# Shaping a minibinder for an archaeal ABM domain

The target is an ABM domain-containing protein from a Nitrososphaerota archaeon, possibly a single domain of it. Its binding site is mostly helical, with charged side chains around a patch of glycines and hydrophobic residues.

Target sequence: MSKIQVRAKMKIPFGMLAEYKKYVSEYINRIKEKDSGTLQFDWFISSDKTEVEILEVYASSEAALKHQEYLGELQGIIFKKFGVPYSLTIYGNPSPKLSENIKASKMNVKIFSFLQGLNTP

The starting minibinder, 89 residues long: SEKKLKEAIKAVKKLIKIIKENSKEAKEYRKILEDLLDDLENGNIDDIQYYYLVLIGLIYYVKRKLSDDASVKEALRLIRELIDVLAED

Predicted complex (target, then binder):
């Protein structure tokens, strides 16, 4: 039942901003079509337009797994074309299955569990 | 290991046979699997994150597009085997 939040940081390769935006638009459109367990998926761009941060919120570990299945091909194409995120951080308590998938992906991931906050998680 | 590599090569070859070139989506997956097969046979696997993500997406494809349960079960087993091989050193 606990939400999974993700923060990803990616560089935009020189000269590829317009093409990058096209893939981002396609990704968002696919989420809108079927991926209801994805509660937030927002790209933010740096002022010099060389980097993006992506803020993701999933309703649960299962929602994150379904997102990965539904978007896996397009996400893979984006990573092959523009590079993998140089920073990937997960906030929450991933289920054992999600944790196994994170390890299998071989991405450089940091995981933080809730400590304290204004609202209960 | 050499044993796990041989098993991975066999698994990719079987997946390619299961996924017929009967749609644009299927042709795209077959091309990626042929690239993976070539990398495995040459012992030079770059882009592990890419292949991992594509294999995860292939699970979704298989569940939607393969019509007989035997082919679905076999494809899912082969995909999991490949993911496990790519996840190990």
């Amino acid at each position: 039942m606990s939400k999974i939040q993700v923060r990803a940081k990616m560089k935009i390769p020189f000269g590829m901003l317009a093409e990058y935006k096209k893939y981002v638009s396609e990704y968002i459109n696919r989420i809108k079509e079927k991926d209801s367990g994805t509660l937030q998926f927002d790209w933010f761009i740096s002022s010099d337009k060389t980097e993006v941060e992506i803020l993701e919120v999933y309703a649960s570990s299962e929602a994150a797994l379904k997102h990965q299945e539904y978007l896996g091909e397009l996400q893979g194409i984006i990573f092959k074309k523009f590079g993998v995120p140089y920073s990937l951080t997960i906030y929450g308590n991933p289920s054992p299955k999600l944790s196994e998938n994170i390890k299998a992906s071989k991405m450089n991931v940091k995981i933080f569990s809730f400590l304290q906050g204004l609202n209960t998680p | 290991s050499e044993k796990k590599l041989k098993e991975a090569i066999k698994a990719v070859k079987k997946l390619i046979k299961i996924i017929k070139e009967n749609s644009k989506e299927a042709k795209e997956y077959r091309k990626i699997l042929e690239d993976l097969l070539d990398d495995l046979e040459n012992g030079n696997i770059d882009d592990i994150q890419y292949y991992y993500l594509v294999l995860i997406g292939l699970i979704y494809y298989v569940k939607r597009k393969l019509s007989d349960d035997a082919s679905v079960k076999e494809a899912l087993r082969l995909i999991r085997e490949l993911i496990d091989v790519l996840a190990e050193d």

All structures and binding changes here are computed predictions, unconfirmed by measurement.

## 1. Q49T/L53Y

In binder helix 3, Q49 hydrogen-bonds to the backbone of target K106, and L53 rests against target Q75, G76, F79 and M107. What does Q49T/L53Y do?

Computed binding goes down sharply, and no reliable pose emerges. Threonine may be too short to reach that backbone.

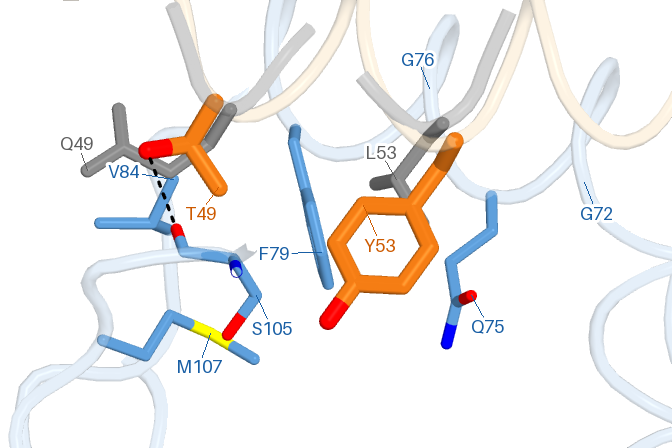
L53Y and Q49T near target Q75, F79 and M107, with old side chains gray, new ones orange and target residues blue. The close-ups each come from a single predicted structure, whose polar contacts are dashed; the text follows the consensus of the predictions, so the two can differ.

## 2. L53I/I56T/K63R

Farther along, I56 touches target Q68 and E69, and K63 forms a salt bridge with that glutamate. How does L53I/I56T/K63R fare?

It comes out far behind in the prediction, with no dependable placement. Branching near the backbone at 53, or lost hydrophobic surface at 56, could be responsible.

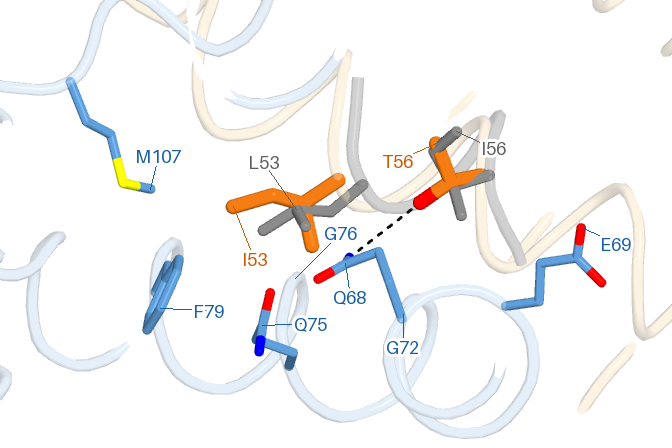
L53I and I56T beside target Q68, E69 and F79.

## 3. L53Y/Y60G

Binder Y60 hydrogen-bonds to target K34 and covers target E69 and Y70. What if tyrosine changes places, through L53Y/Y60G?

Computed binding goes up greatly, making this the running best. Y53 meets target Q75, F79 and M107, while I59 settles against target E69. Since L53Y also appeared in a losing candidate, its partner probably matters: removing the ring at 60 may let the helix sit closer.

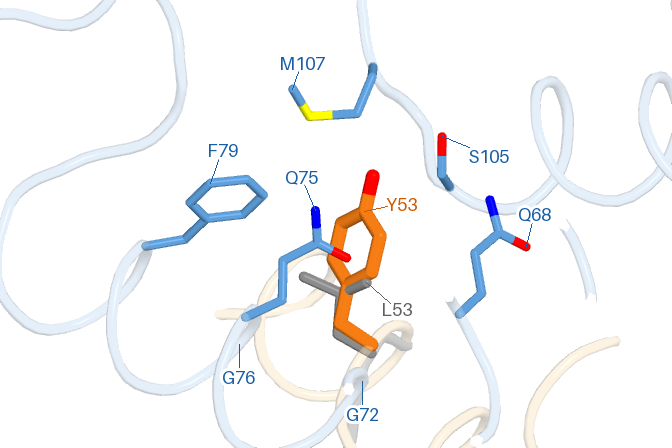
L53Y among target Q75, F79 and M107.

## 4. E28D/R80K/I83F/A87R

Binder E28 lies near target E73. In helix 4, R80 has no steady partner, I83 grazes target A104, and A87 nestles against it. Does E28D/R80K/I83F/A87R help?

It is predicted to impair binding severely. R87 only brushes the target, and binder D47 loses its salt bridge to target K80. Bulkier side chains may displace helix 4.

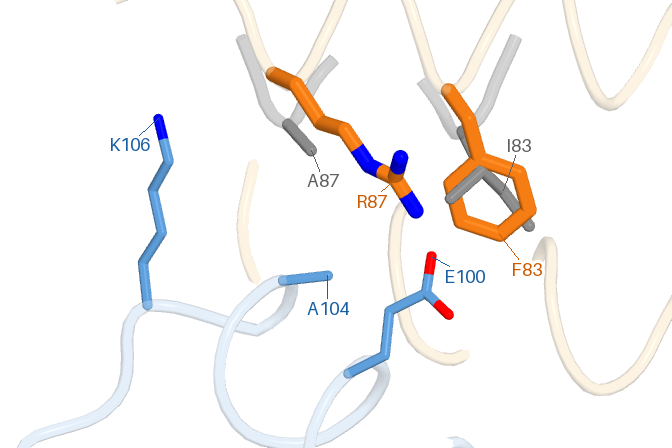
A87R and I83F near target E100, A104 and K106.

## 5. Y52I/Y53H/G60R/K63N

Binder Y52 hydrogen-bonds to the backbone of target N101, Y53 contacts target F79, and G60 and K63 face target E69. What follows from Y52I/Y53H/G60R/K63N?

Computed binding drops steeply, leaving the pose uncertain. Isoleucine cannot supply the hydrogen bond, nor asparagine the salt bridge, so several losses may add up.

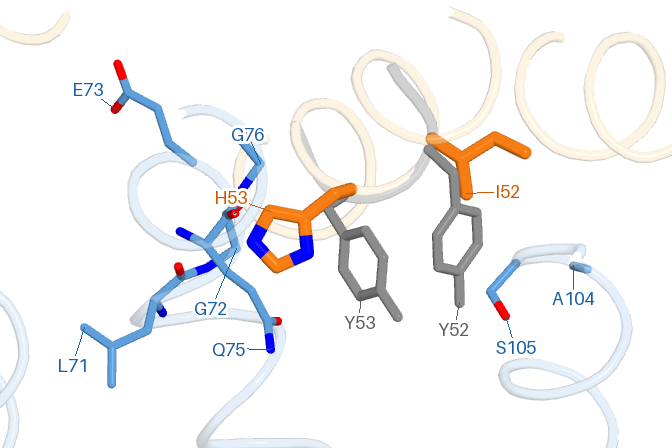
Y53H and Y52I, laid onto the earlier pose, near target Q75, A104 and S105.

## 6. E28R/I48S/Y50A/V54I

Binder E28 faces a like charge in target E73, and Y50 spans target G76, I77 and K80. I48 and V54 make only glancing contacts. Where does E28R/I48S/Y50A/V54I land?

It comes out ahead in the prediction and is carried forward. R28 pairs with target E73, A50 fits against target G76, F79 and K80, and I54 reaches target G76. Turning repulsion into attraction plausibly helps, as may snugger packing.

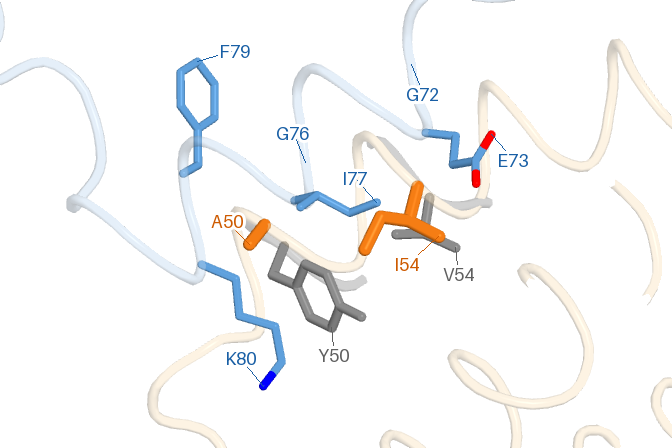
Y50A and V54I against target G76, F79 and K80.

## 7. Y29F/I56L

Binder Y29 leans on target E73, and I56 on target Q68 and E69. What comes of Y29F/I56L?

The pair is predicted to improve binding and joins the running best. F29 keeps its partner, L56 retains target Q68, and Q49 gains a hydrogen bond to the backbone of target S105. Leucine suits helices better than isoleucine, which may contribute.

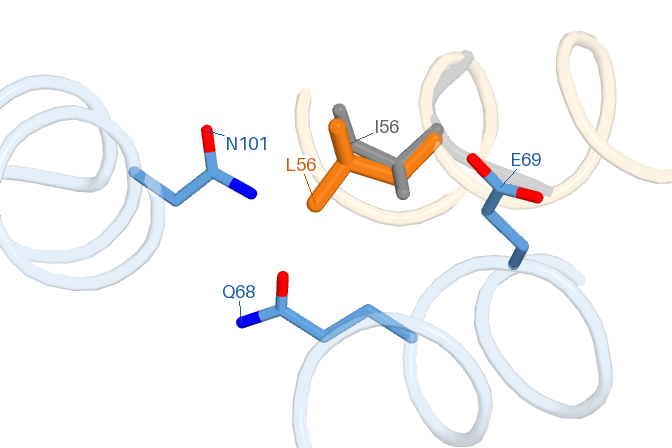
I56L beside target Q68, E69 and N101.

## 8. Y51M/Y53H

Binder Y51 now touches target K80, while Y53 contacts target Q75, F79, S105 and M107. How does Y51M/Y53H compare?

It falls far behind in the prediction, without a trustworthy pose. Histidine may fit poorly at 53, although it is never tested alone.

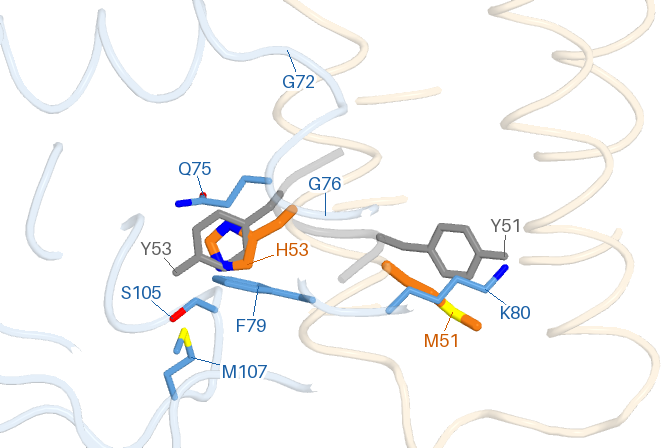
Y53H and Y51M near target Q75, F79 and K80.

## 9. Y53I/L56H/G57Y/K63R

Binder G57 skims target G72 and its neighbours, amid the contacts made by Y53, L56 and K63. What happens with Y53I/L56H/G57Y/K63R?

Computed binding goes down heavily, and no convincing complex forms. A tyrosine where only glycine stood could wedge the helices apart.

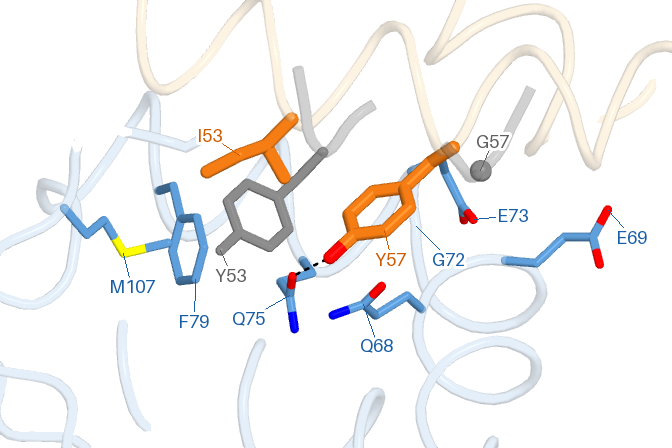
Y53I and G57Y facing target E69, G72 and Q75.

## 10. I32L/A50L/R64Q/E88D

Binder I32 touches target E73 and I77, and A50 touches target F79 and K80. R64 and E88 hardly engage. Is I32L/A50L/R64Q/E88D a gain or a loss?

The prediction is a large loss. L50 reaches target G76, but D47 and Y51 stop packing against target K80, suggesting that leucine disturbs its neighbours.

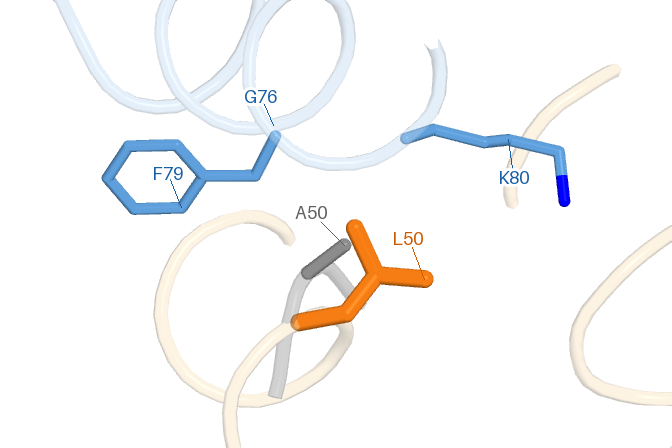
A50L against target G76, F79 and K80.

## 11. I32H/Y53S/R64E

Binder I32 lies against target E73, Y53 covers target F79 and M107, and R64 grazes target E69 and Y70. What does I32H/Y53S/R64E bring?

Computed binding goes up, giving a new running best. H32 hydrogen-bonds to target E73, S53 to target Q75 and Y51 to target K80, while E64 forms a salt bridge with target K34. These polar pairings apparently outweigh the lost aromatic packing.

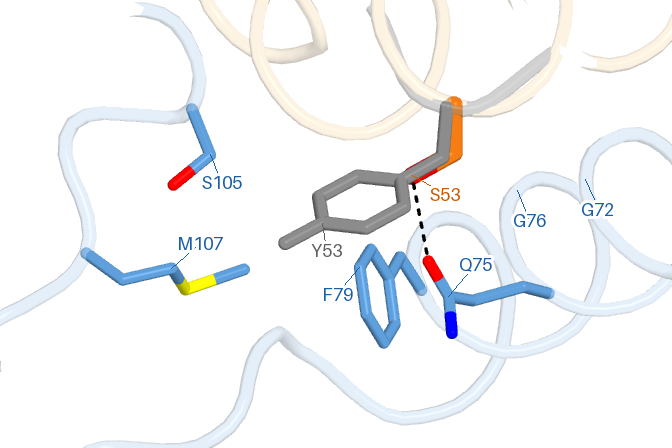
Y53S beside target Q75, F79 and M107.

## 12. Q49Y/L56V

Binder Q49 bonds to the backbone of target S105 and K106, and L56 meets target Q68. How does Q49Y/L56V do?

It comes out behind in the prediction. Y49 spreads over target F79, V84, S105 and M107 but makes neither hydrogen bond. Extra packing may not repay that loss, though valine could also cost something.

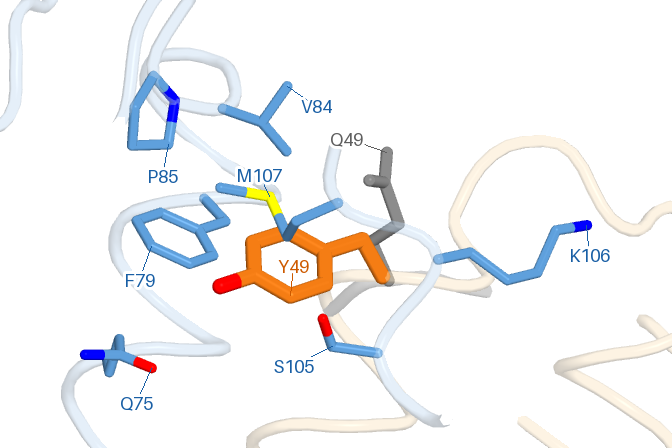
Q49Y among target F79, V84, S105 and M107.

## 13. R28Y/L56F

Binder R28 holds a salt bridge with target E73, and L56 sits on target Q68. What if both turn aromatic, in R28Y/L56F?

This is predicted to impair binding greatly, and the binder has no clear placement. Lost charge pairing and crowding at 56 are both plausible causes.

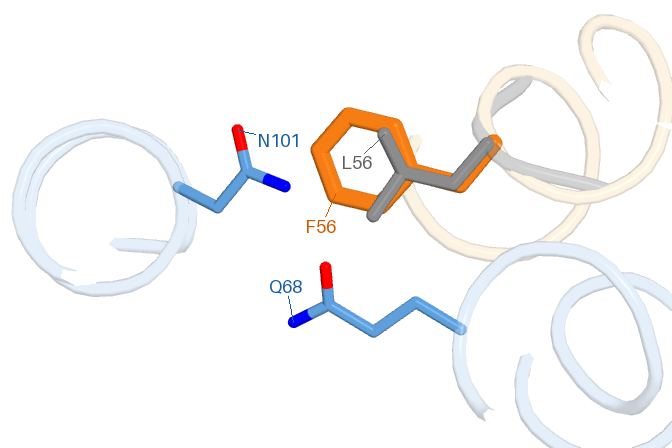
L56F, laid onto the earlier pose, near target Q68 and N101.

## 14. F29R/Y51E/G60N/D89Q

Binder F29, Y51, G60 and D89 adjoin target E73, K80, E69 and K106, respectively. What is the effect of F29R/Y51E/G60N/D89Q?

Computed binding goes down sharply. R29 and E51 gain salt bridges and N60 meets target E69 and Y70, yet Q49 loses its bonds to the target backbone. Filling position 60 may shift the helix.

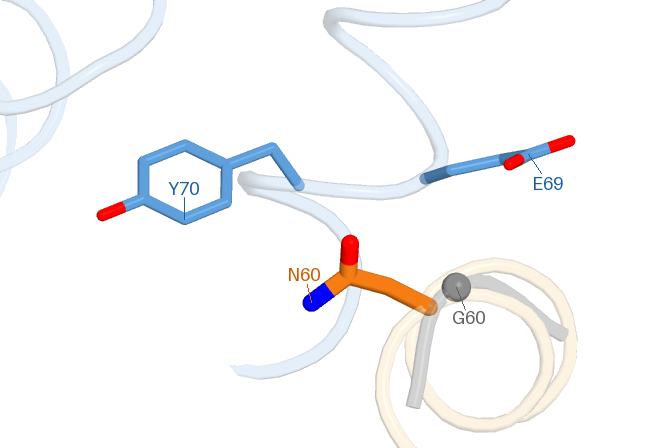
G60N beside target E69 and Y70.

## 15. D35L/K63Q

Binder D35 scarcely reaches target K80, while K63 pairs with target E69. Where does D35L/K63Q leave us?

Predicted binding is about unchanged, and the running best stays. Q63 only brushes target E69, so this salt bridge seems dispensable.

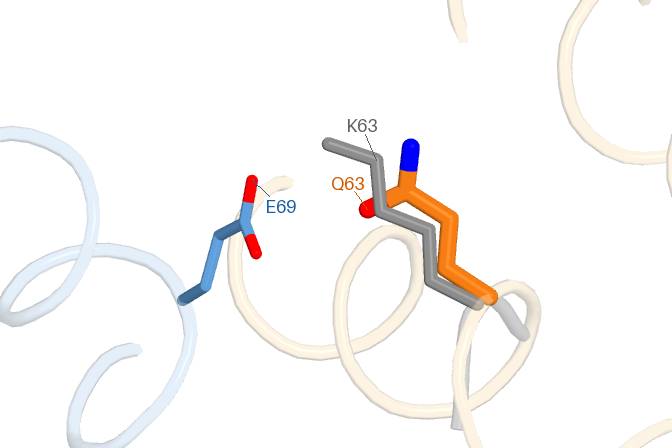
K63Q next to target E69.

## 16. R28N/Y52R/S53G

Binder R28, Y52 and S53 make polar contacts with target E73, N101 and Q75, respectively. What about R28N/Y52R/S53G?

This candidate is predicted to impair binding. R52 still hydrogen-bonds to target N101, so the vanished salt bridge at 28 and hydrogen bond at 53 are likelier causes.

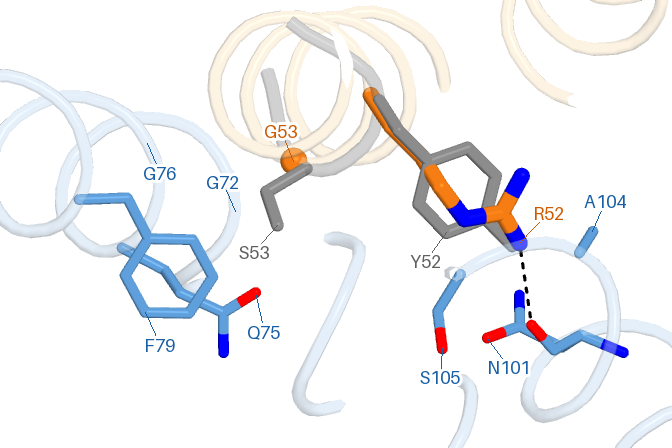
Y52R and S53G near target Q75, N101 and S105.

## 17. Y52T/L86A/A87F

Binder Y52 and A87 both touch target A104, and L86 grazes target K106. How does Y52T/L86A/A87F turn out?

Computed binding holds roughly level, and the substitutions are not kept. T52 largely withdraws, but binder L56 and R80 pick up target N101, perhaps compensating.

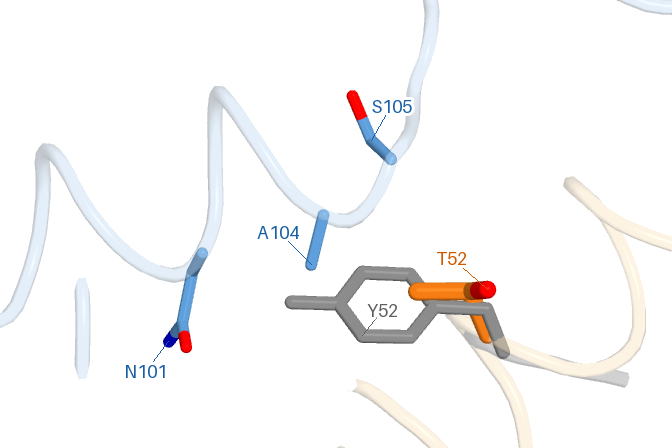
Y52T beside target N101, A104 and S105.

## 18. Y51E/L56N/K63L/E64R

Binder Y51, L56, K63 and E64 engage target K80, Q68, E69 and K34, respectively. What does Y51E/L56N/K63L/E64R yield?

It comes out far behind in the prediction. E51 pairs with target K80, but the salt bridges at 63 and 64 disappear. Since the one at 63 seemed dispensable, suspicion falls on the other substitutions.

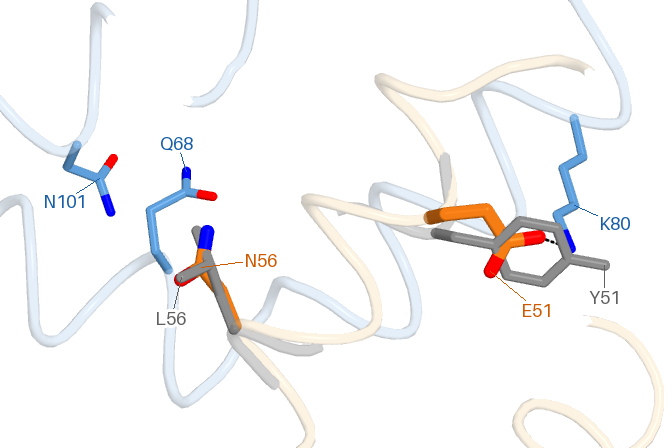
L56N and Y51E near target Q68, K80 and N101.

## What the target wants

Candidate 11 is the overall best, far ahead of the start in predicted binding and with a confidently modelled interface. It carries E28R/Y29F/I32H/I48S/Y50A/L53S/V54I/I56L/Y60G/R64E.

Final sequence: SEKKLKEAIKAVKKLIKIIKENSKEAKRFRKHLEDLLDDLENGNIDDSQAYYSILLGLIGYVKEKLSDDASVKEALRLIRELIDVLAED

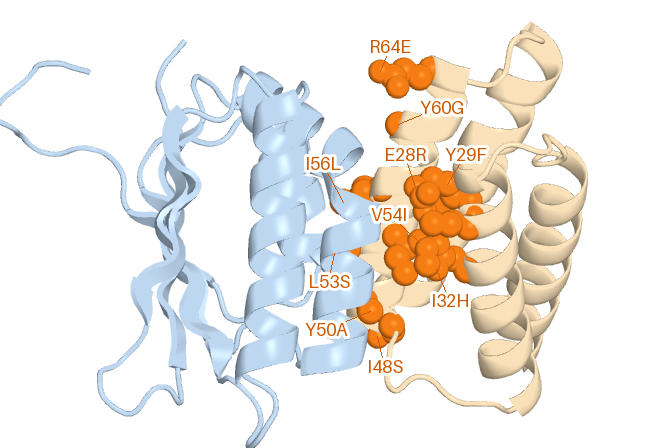
The final complex, with the target pale blue, the binder pale orange and side chains changed from the start as orange spheres.

Because substitutions always came in groups, each position's role is an inference. The predictions favor a helix 3 that lies close to the target, with small residues at binder positions 50, 57 and 60, isoleucine at 54 and leucine at 56. They also favor matched polar partners: Q49 for the backbone of target S105 and K106, R28 and H32 for target E73, Y51 for target K80, and E64 for target K34. Position 53 can hydrogen-bond through serine or, in a suitable setting, pack through tyrosine. Y52 and K63 appear more replaceable.

The predictions argue against enlarging the small positions, placing histidine or isoleucine at 53, and giving up the hydrogen bonds of Q49, even in exchange for more packing or new salt bridges.